# Mutating a minibinder against a winged helix-turn-helix regulator

The target is a winged helix-turn-helix transcriptional regulator from Phytoactinopolyspora.

Target sequence: MTANTFDPNAGGPGYIYLKLADHVVALIDAGRLRPGAQLWPERQMATRFRVSIGTARRATEELRQRGLVVTLPAKGTYITCPAGPTEPDPEQPSNGQGSR

Starting binder sequence: SEAEEYIKILNEKNREMDRLFKEKFGSPEALKSLEGRKLLEDLRYIRTDFNEFYQALFAEAQKGPLSEEQIAIFRNLKHDYNVLIEKLKAV

Structure prediction before any mutation:
């Protein structure tokens, strides 16, 4: 299994750290990184995506500035939990249970 | 060597960056706009990564050929220099 599907040379212009940040957003949107889950430490991110530690750090900082992660000292970096009703109630119209 | 060639390429990008910054903004110290300060910050990050890449290559030049990871970092550095060069040309 390929641990690194990130190709910084695919697509248009843009710094590698921004492309990496966008790739992580795509993983969040795909459900691979759930709210409350821990993001890879920067060193692991660098290895996973074949980027420098500086690039991984800058990508994490970008995600933090976008409000998508929080960093807790000595604990790590975590995907933020959106507090709004952005996600539909999965139990409302679901035929799995209670849905009507 | 391959390491020397990669360092030469990145040094040429650095020199082109310095020329473009002087052309578009006079000097880095003269940058006052939010755009200019952001571009200078981008340059500082790229140069820091280049310096770390250079130091890693120096330590490993005694051990043999470059790793795939080092080659990927070189390609990423060259790419980011090119991105910043294009941004400066568009100013």
């Amino acid at each position: 299994m390929t641990a690194n599907t990130f190709d910084p040379n695919a697509g248009g212009p843009g710094y590698i750290y921004l492309k990496l940040a966008d790739h992580v957003v795509a993983l969040i949107d795909a459900g691979r990184l759930r709210p409350g889950a821990q993001l890879w430490p920067e060193r692991q991110m660098a290895t996973r995506f074949r980027v420098s530690i500086g690039t991984a750090r800058r990508a994490t900082e970008e995600l933090r500035q976008r409000g998508l992660v929080v960093t807790l000292p000595a604990k790590g970096t975590y995907i933020t939990c959106p507090a709004g009703p952005t996600e539909p109630d999965p139990e409302q119209p679901s035929n799995g249970q209670g849905s009507r | 060597s391959e390491a020397e060639e990669y360092i030469k390429i990145l040094n040429e990008k650095n020199r082109e960056m310095d020329r473009l910054f002087k052309e578009k903004f006079g000097s880095p110290e003269a940058l006052k706009s939010l755009e200019g300060r952001k571009l200078l910050e981008d340059l500082r990050y790229i140069r820091t990564d280049f310096n770390e890449f250079y130091q890693a290559l120096f330590a490993e030049a005694q051990k043999g050929p470059l790793s795939e990871e080092q080659i990927a970092i070189f390609r990423n550095l060259k790419h980011d220099y090119n991105v910043l060069i294009e941004k400066l040309k568009a100013v």

Each effect described rests on how a model rates a predicted interface, so neither structures nor outcomes are measured.

## Where binder helices 3 and 4 meet the target

Trial 1 puts N76Y and D80E into helix 4 of the starting design, our first reference. N76 rests against target I16 and hydrogen-bonds to the backbone of target R50, while D80 lies against target Y15 and I16 and bonds to the I16 backbone. The pair ranks far lower, and the binder can no longer be placed with confidence. Backbone hydrogen bonds demand a precise reach, so larger side chains may not fit, though either mutation could be responsible.

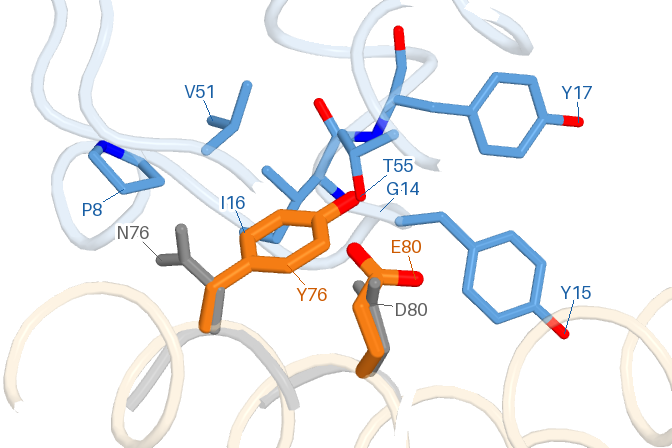
N76Y and D80E overlaid on the reference pose near target Y15, I16 and V51, with old side chains gray, new ones orange and target residues blue. In every panel, a dashed line is a polar contact in that particular model; the text follows the consensus of the predictions, so the two can differ.

Trial 2 combines Y45Q in helix 3 with A72Q in helix 4. Y45 leans on target R58, whereas A72 only grazes target R50. Together they are predicted to be very harmful, leaving no reliable arrangement of the complex. An aromatic ring offers arginine a broad face that glutamine lacks, which may explain the loss, but added bulk at position 72 could also contribute.

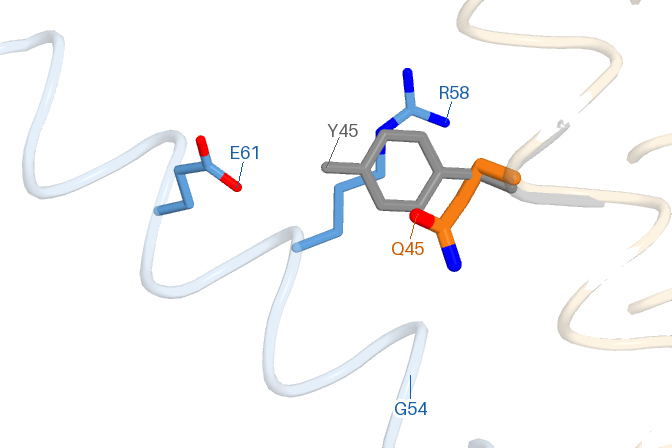
Y45Q overlaid on the reference pose, with target G54, R58 and E61.

In trial 3, D49G removes a helix 3 carboxylate that hydrogen-bonds to target S52 and T55. The design ranks far lower, and its position on the target becomes uncertain. Aspartate is a good acceptor for serine and threonine hydroxyls, so these bonds probably help anchor the binder. Glycine may also loosen the helix.

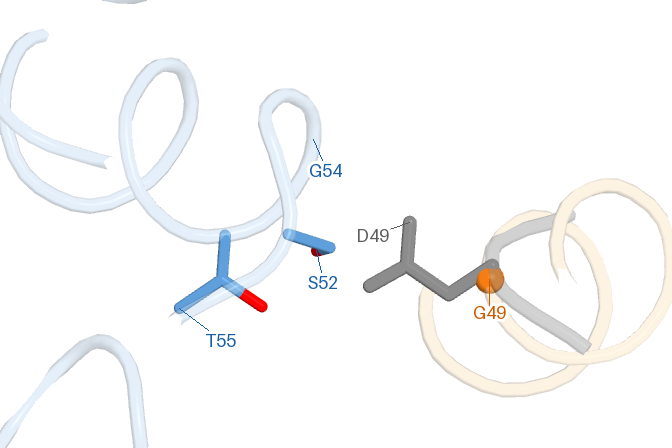
D49G on the reference pose, beside target S52, G54 and T55.

Trial 4 tests D42M, also in helix 3. D42 sits against target Y15, hydrogen-bonds to it and forms a salt bridge with target R58. Methionine is predicted to be very harmful, and no dependable pose emerges. It could in principle cover a ring but cannot replace a carboxylate, suggesting that the polar interactions matter here.

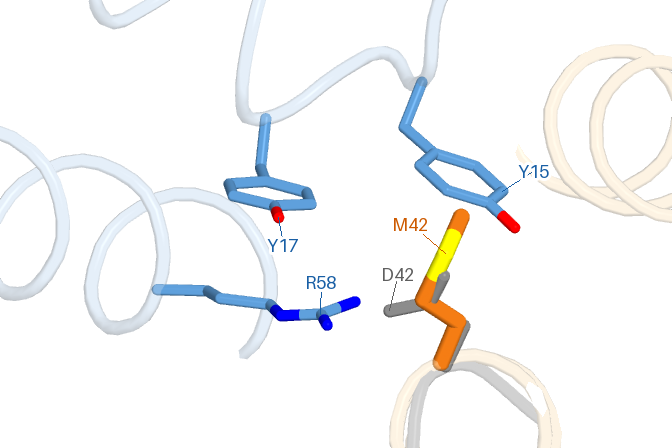
D42M on the reference pose, with target Y15, Y17 and R58.

Trial 5 pairs N76K with K87Y in helix 4. N76 links target I16 and the R50 backbone, and K87 lies along target Y15. This variant ranks far below the reference, with its docking unresolved. Lysine may be too long for the asparagine's site and would bring positive charge toward an arginine-bearing loop, although its effect cannot be separated from that of K87Y.

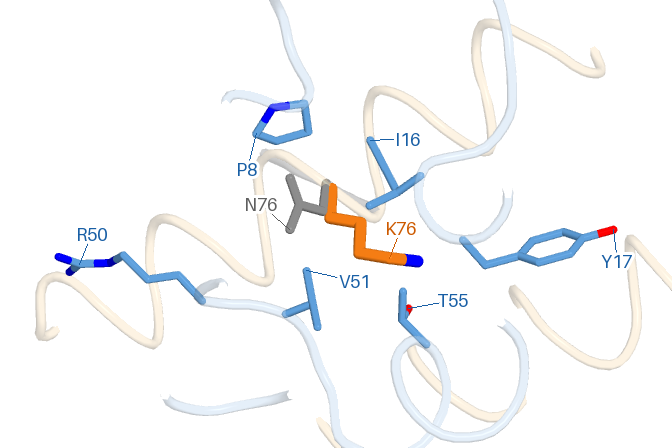
N76K superimposed on the reference pose among target I16, R50 and V51.

## Around the target loops at R50 and Y15

Trial 6 makes I73V, trimming one carbon from a helix 4 residue that presses against target S52. The result ranks far lower and has no well-defined placement. Isoleucine's full length may be needed to reach the loop, and valine is also somewhat less favorable in a helix.

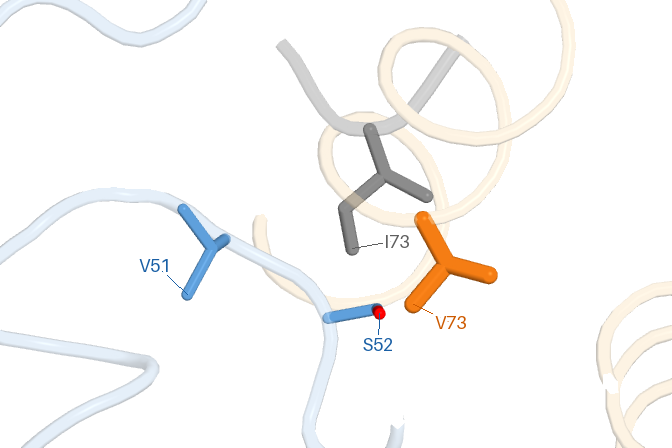
I73V beside target V51 and S52.

Trial 7 introduces E69Q in helix 4, where the glutamate only brushes target T47 and R50. The design ranks far higher and becomes the reference, so Q69 is carried forward. The glutamine hydrogen-bonds to the backbone of target A46 and V51 and lies against R50, while binder I73 gains contact with target V51. The likely reason is that an amide can donate hydrogen bonds to backbone carbonyls, which a charged carboxylate of nearly the same shape cannot do.

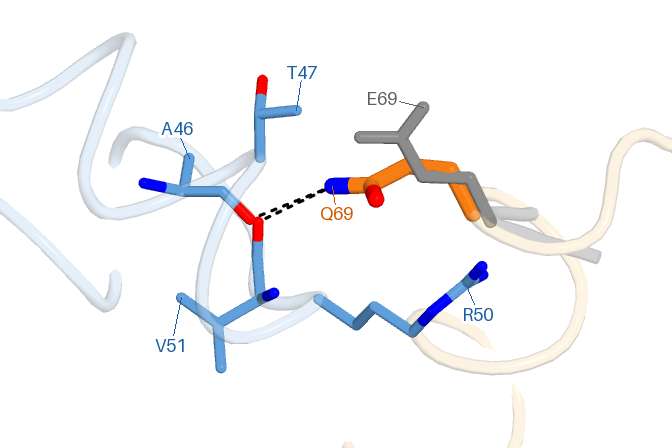
E69Q with target A46, T47, R50 and V51.

Trial 8 makes I46V in helix 3, at a residue in only light contact with target Y15. The mutation is predicted to be very harmful. Valine keeps no consistent contact with the target, but losing so faint a touch hardly explains so large a drop. Packing within the binder may be involved.

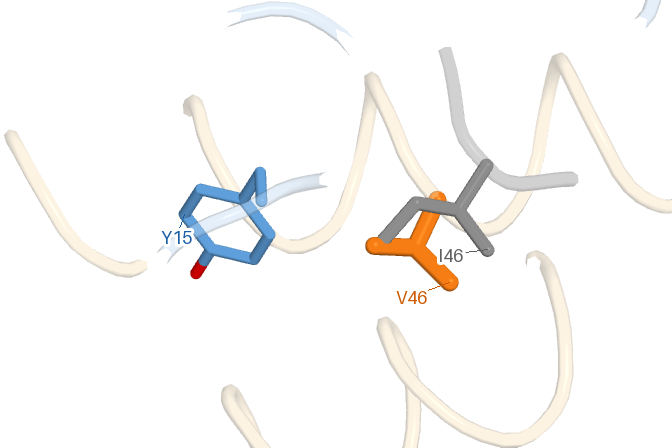
I46V near target Y15.

Trial 9 joins D42S to L84A. D42 bonds to target Y15 and R58, while L84 on helix 4 only skims Y15 in this reference. The double mutant ranks far lower. S42 still rests on Y15 but has neither the hydrogen bond nor the salt bridge, and A84 remains a marginal contact. The lost polar bonds are a plausible cause, in line with D42M, though L84A is not tested alone.

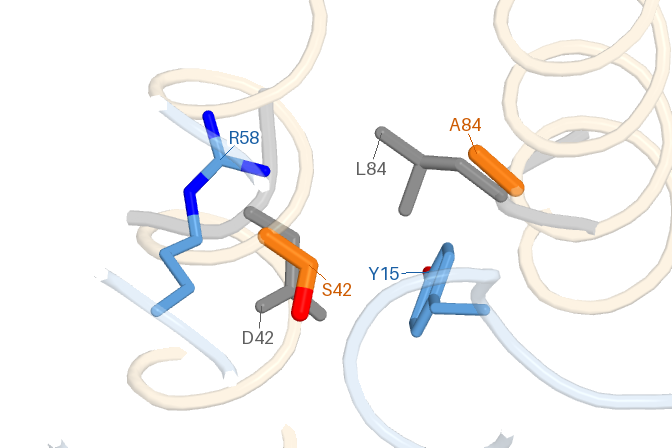
D42S and L84A with target Y15 and R58.

In trial 10, Q69G removes the side chain that lies against target R50 and bonds to the backbone of target A46 and V51. The change is predicted to be very harmful, and the binder has no convincing position. This supports the idea that Q69 helps through its own contacts, beyond simply removing a negative charge, although glycine's flexibility may add to the cost.

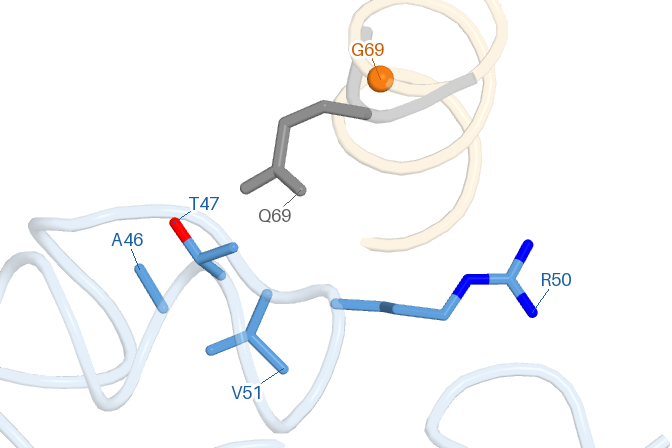
Q69G with target A46, T47, R50 and V51.

Trial 11 changes the neighboring binder residue with E68Y. The glutamate contacts target R50 and forms a salt bridge with it. Tyrosine is predicted to be harmless: the design ranks about the same, and the reference keeps E68. Y68 makes only glancing contact with R50, so this salt bridge appears dispensable, perhaps because water competes well for both charges.

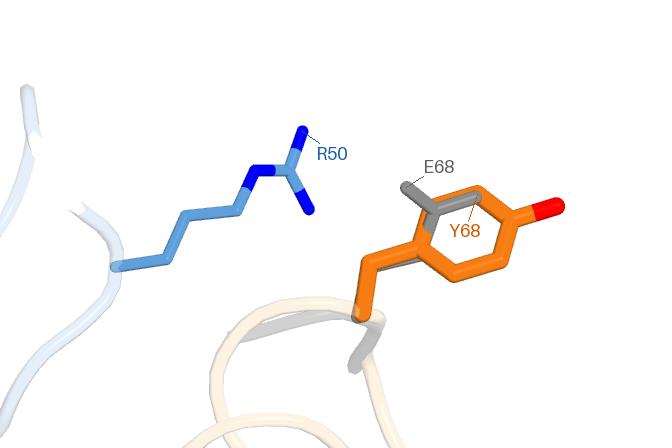
E68Y next to target R50.

## The target surface from V51 to R58

Trial 12 tries I73E, where the isoleucine now fits against both target V51 and S52. It ranks far lower, with no trustworthy pose. Covering a charge at a partly nonpolar contact is probably costly. Taken with I73V, this suggests that the site needs both hydrophobicity and sufficient size.

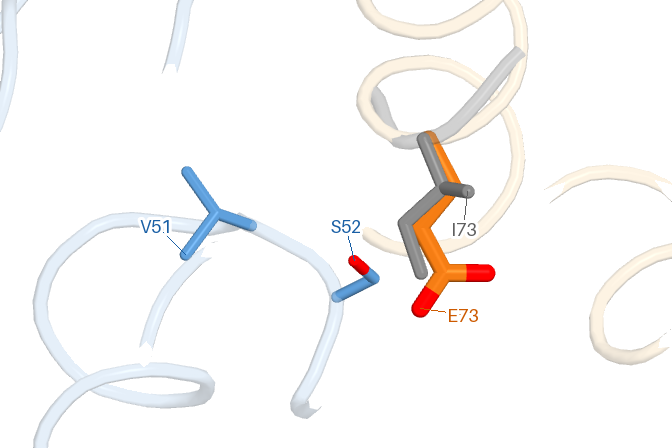
I73E overlaid on the reference pose beside target V51 and S52.

Trial 13 uses Y45D to replace the ring lying against target R58 with an acid. The mutation is predicted to be very harmful, and the geometry of the complex is left in doubt. Aspartate complements arginine in charge, but it is short and offers little surface, so the ring's reach and shape seem to count for more.

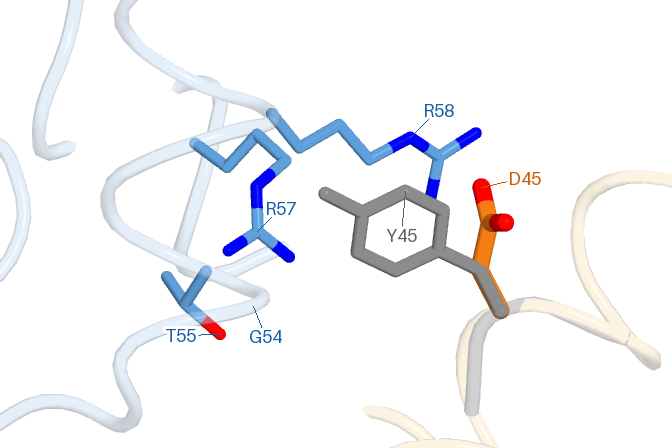
Y45D on the reference pose, with target G54, T55, R57 and R58.

Trial 14 combines D49E with E68I, altering the hydrogen-bond partner of target S52 and T55 and the salt-bridge partner of target R50. The variant ranks far lower and cannot be docked with confidence. Since position 68 tolerates tyrosine, suspicion falls on the longer acid at 49, but isoleucine could carry a cost of its own.

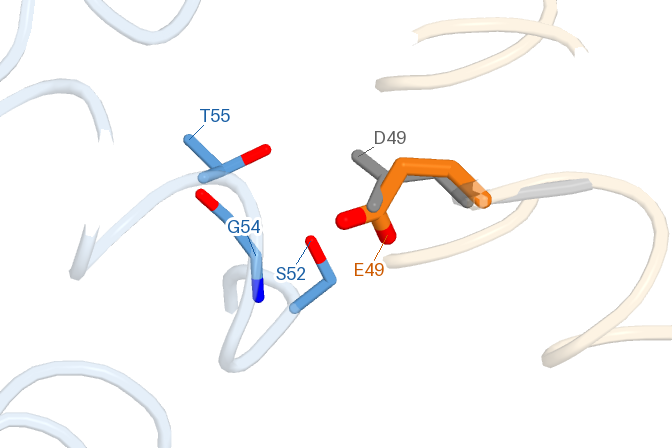
D49E superimposed on the reference pose near target S52, G54 and T55.

Trial 15 brings together I73T and N76Q. I73 covers target V51 and S52, and N76 meets target I16 and the R50 backbone. The combination is predicted to be very harmful, with no clear placement on the target. Threonine shrinks a hydrophobic contact and makes it more polar, while glutamine pushes the amide one carbon outward. Either might spoil a close fit.

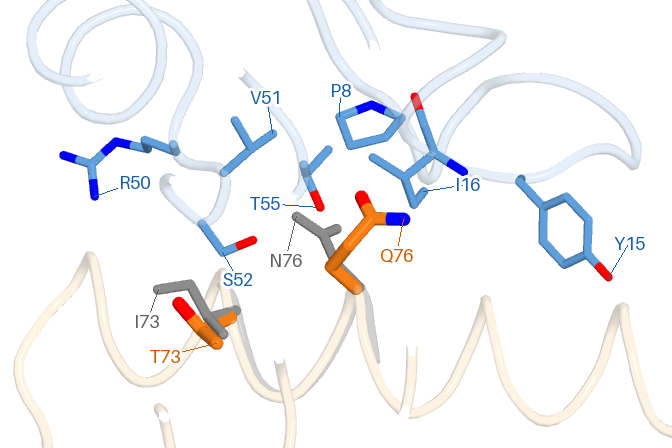
I73T and N76Q on the reference pose, with target I16, R50, V51 and S52.

## Outside the contact surface

Trial 16 makes L34E in helix 3 and K78V in helix 4, at positions with no consistent target contact. The design ranks higher and becomes the reference, carrying both mutations forward with Q69. Neither new residue holds a contact with the target, but binder Y45 gains a hydrogen bond to target E61. A subtle helix shift, or a more negative binder facing the target's arginines, might be responsible. The contacts do not establish the cause or show which mutation matters.

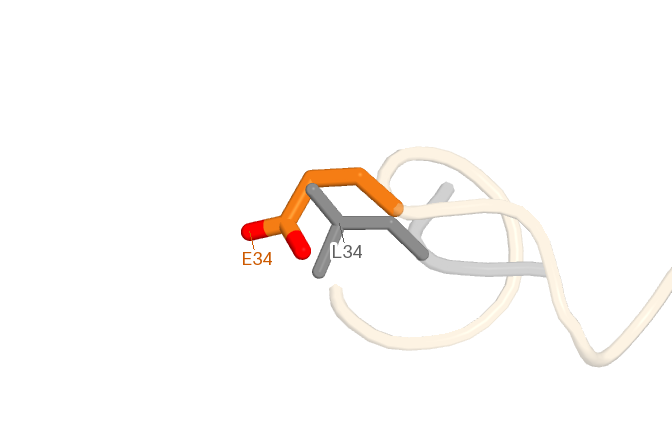
L34E, with no target residue close enough to be drawn.

Trial 17 adds A30K in helix 2 and L40K in helix 3, again replacing residues that do not regularly meet the target. This pair ranks lower and is dropped. The lysines make no lasting contact either, so the interface offers no direct explanation. Added positive charge or disturbed packing within the binder could be the cause.

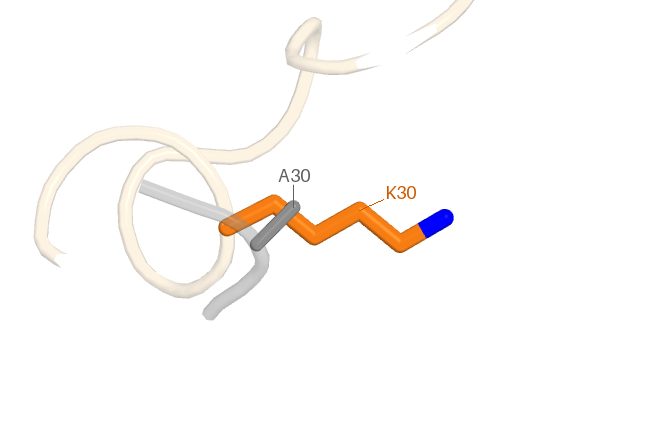
A30K, with no target residue within drawing range.

## The target-facing side of helix 3

Trial 18 pairs I46H with D49E. In the current reference, I46 sits against target Y15, and D49 bonds to target S52 and T55. The variant ranks far lower. H46 loses the contact with Y15, whereas E49 keeps both hydrogen bonds and adds one to the T55 backbone. The lost packing echoes I46V, but glutamate also appears in trial 14 and may make its bonds at the price of displacing the helix. An extra hydrogen bond does not guarantee a higher rank.

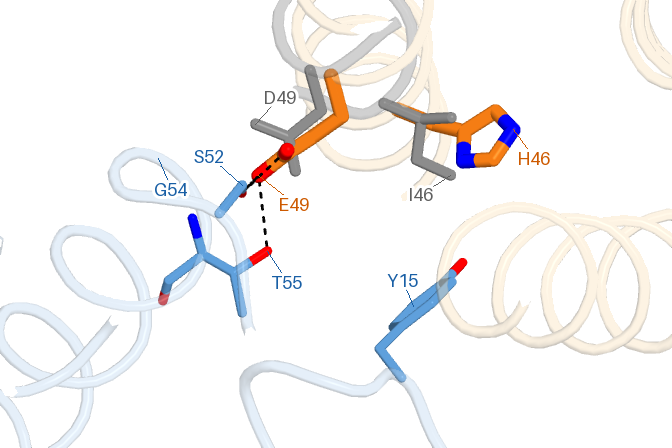
I46H and D49E with target Y15, S52, G54 and T55.

Trial 19 combines Y45L with E52M. Y45 rests on target R58 and bonds to target E61, while binder E52 scarcely reaches target G54. The pair is predicted to be very harmful and yields no reliable complex. Leucine has neither the flat ring nor the hydroxyl, so the result fits a preference for tyrosine here, although E52M may share the blame.

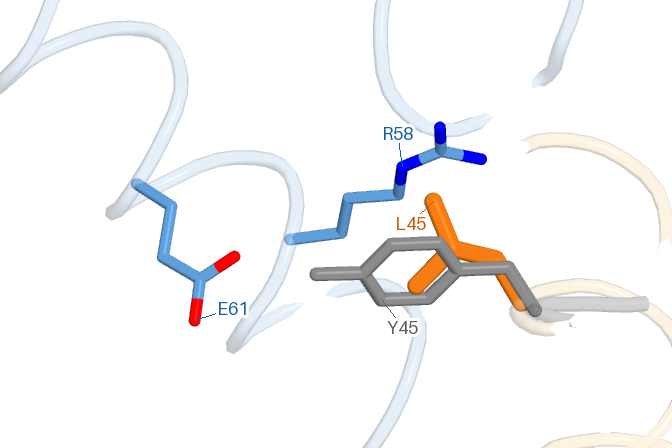
Y45L overlaid on the reference pose with target R58 and E61.

## What this target wants from a binder

The best design overall comes from trial 16. It carries L34E, E69Q and K78V, ranks far higher than the start and has a confidently predicted interface.

Final binder sequence: SEAEEYIKILNEKNREMDRLFKEKFGSPEALKSEEGRKLLEDLRYIRTDFNEFYQALFAEAQKGPLSEQQIAIFRNLVHDYNVLIEKLKAV

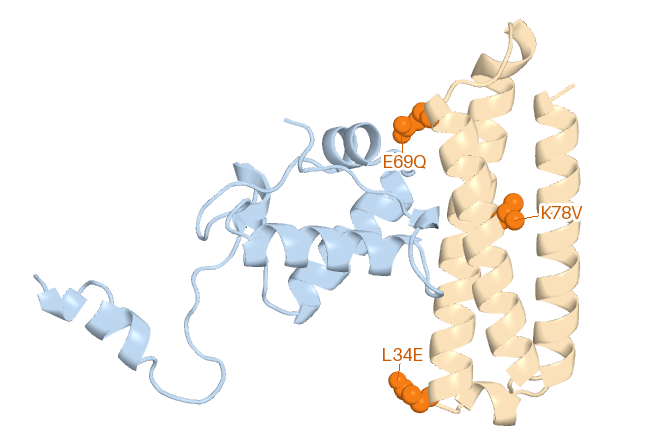
The whole final complex, with the target pale blue, the binder pale orange and the side chains from L34E, E69Q and K78V as orange spheres.

On binder helix 3, the predictions favor aspartate at 42 to join target Y15 and R58, and aspartate at 49 to meet target S52 and T55. Between them, they favor tyrosine at 45, which can lie on target R58 while bonding to E61, and isoleucine at 46 beside target Y15. At each of these positions, a single mutation is enough to lower the rank sharply.

On helix 4, they favor glutamine at 69 for the backbone of target A46 and V51, and isoleucine at 73 against target V51 and S52. The short polar residues N76 and D80 also bond to the target backbone and seem worth keeping, though the evidence comes only from paired mutations. Binder H79, V83 and K87 complete the modelled contact with target G14 to I16, but their individual importance is untested.

The predictions argue against shortening the two isoleucines, burying a charge at 73, replacing the ring at 45 or stripping the polar groups from 42, 49 and 69. Less certainly, they disfavor longer side chains at 49, 76 and 80, and the added lysines at 30 and 40. Position 68 tolerates tyrosine, and E34 with V78 is predicted to be helpful as a pair. Above all, the predictions favor side chains whose length, shape and hydrogen bonding match the target closely, and an opposite charge nearby is not enough.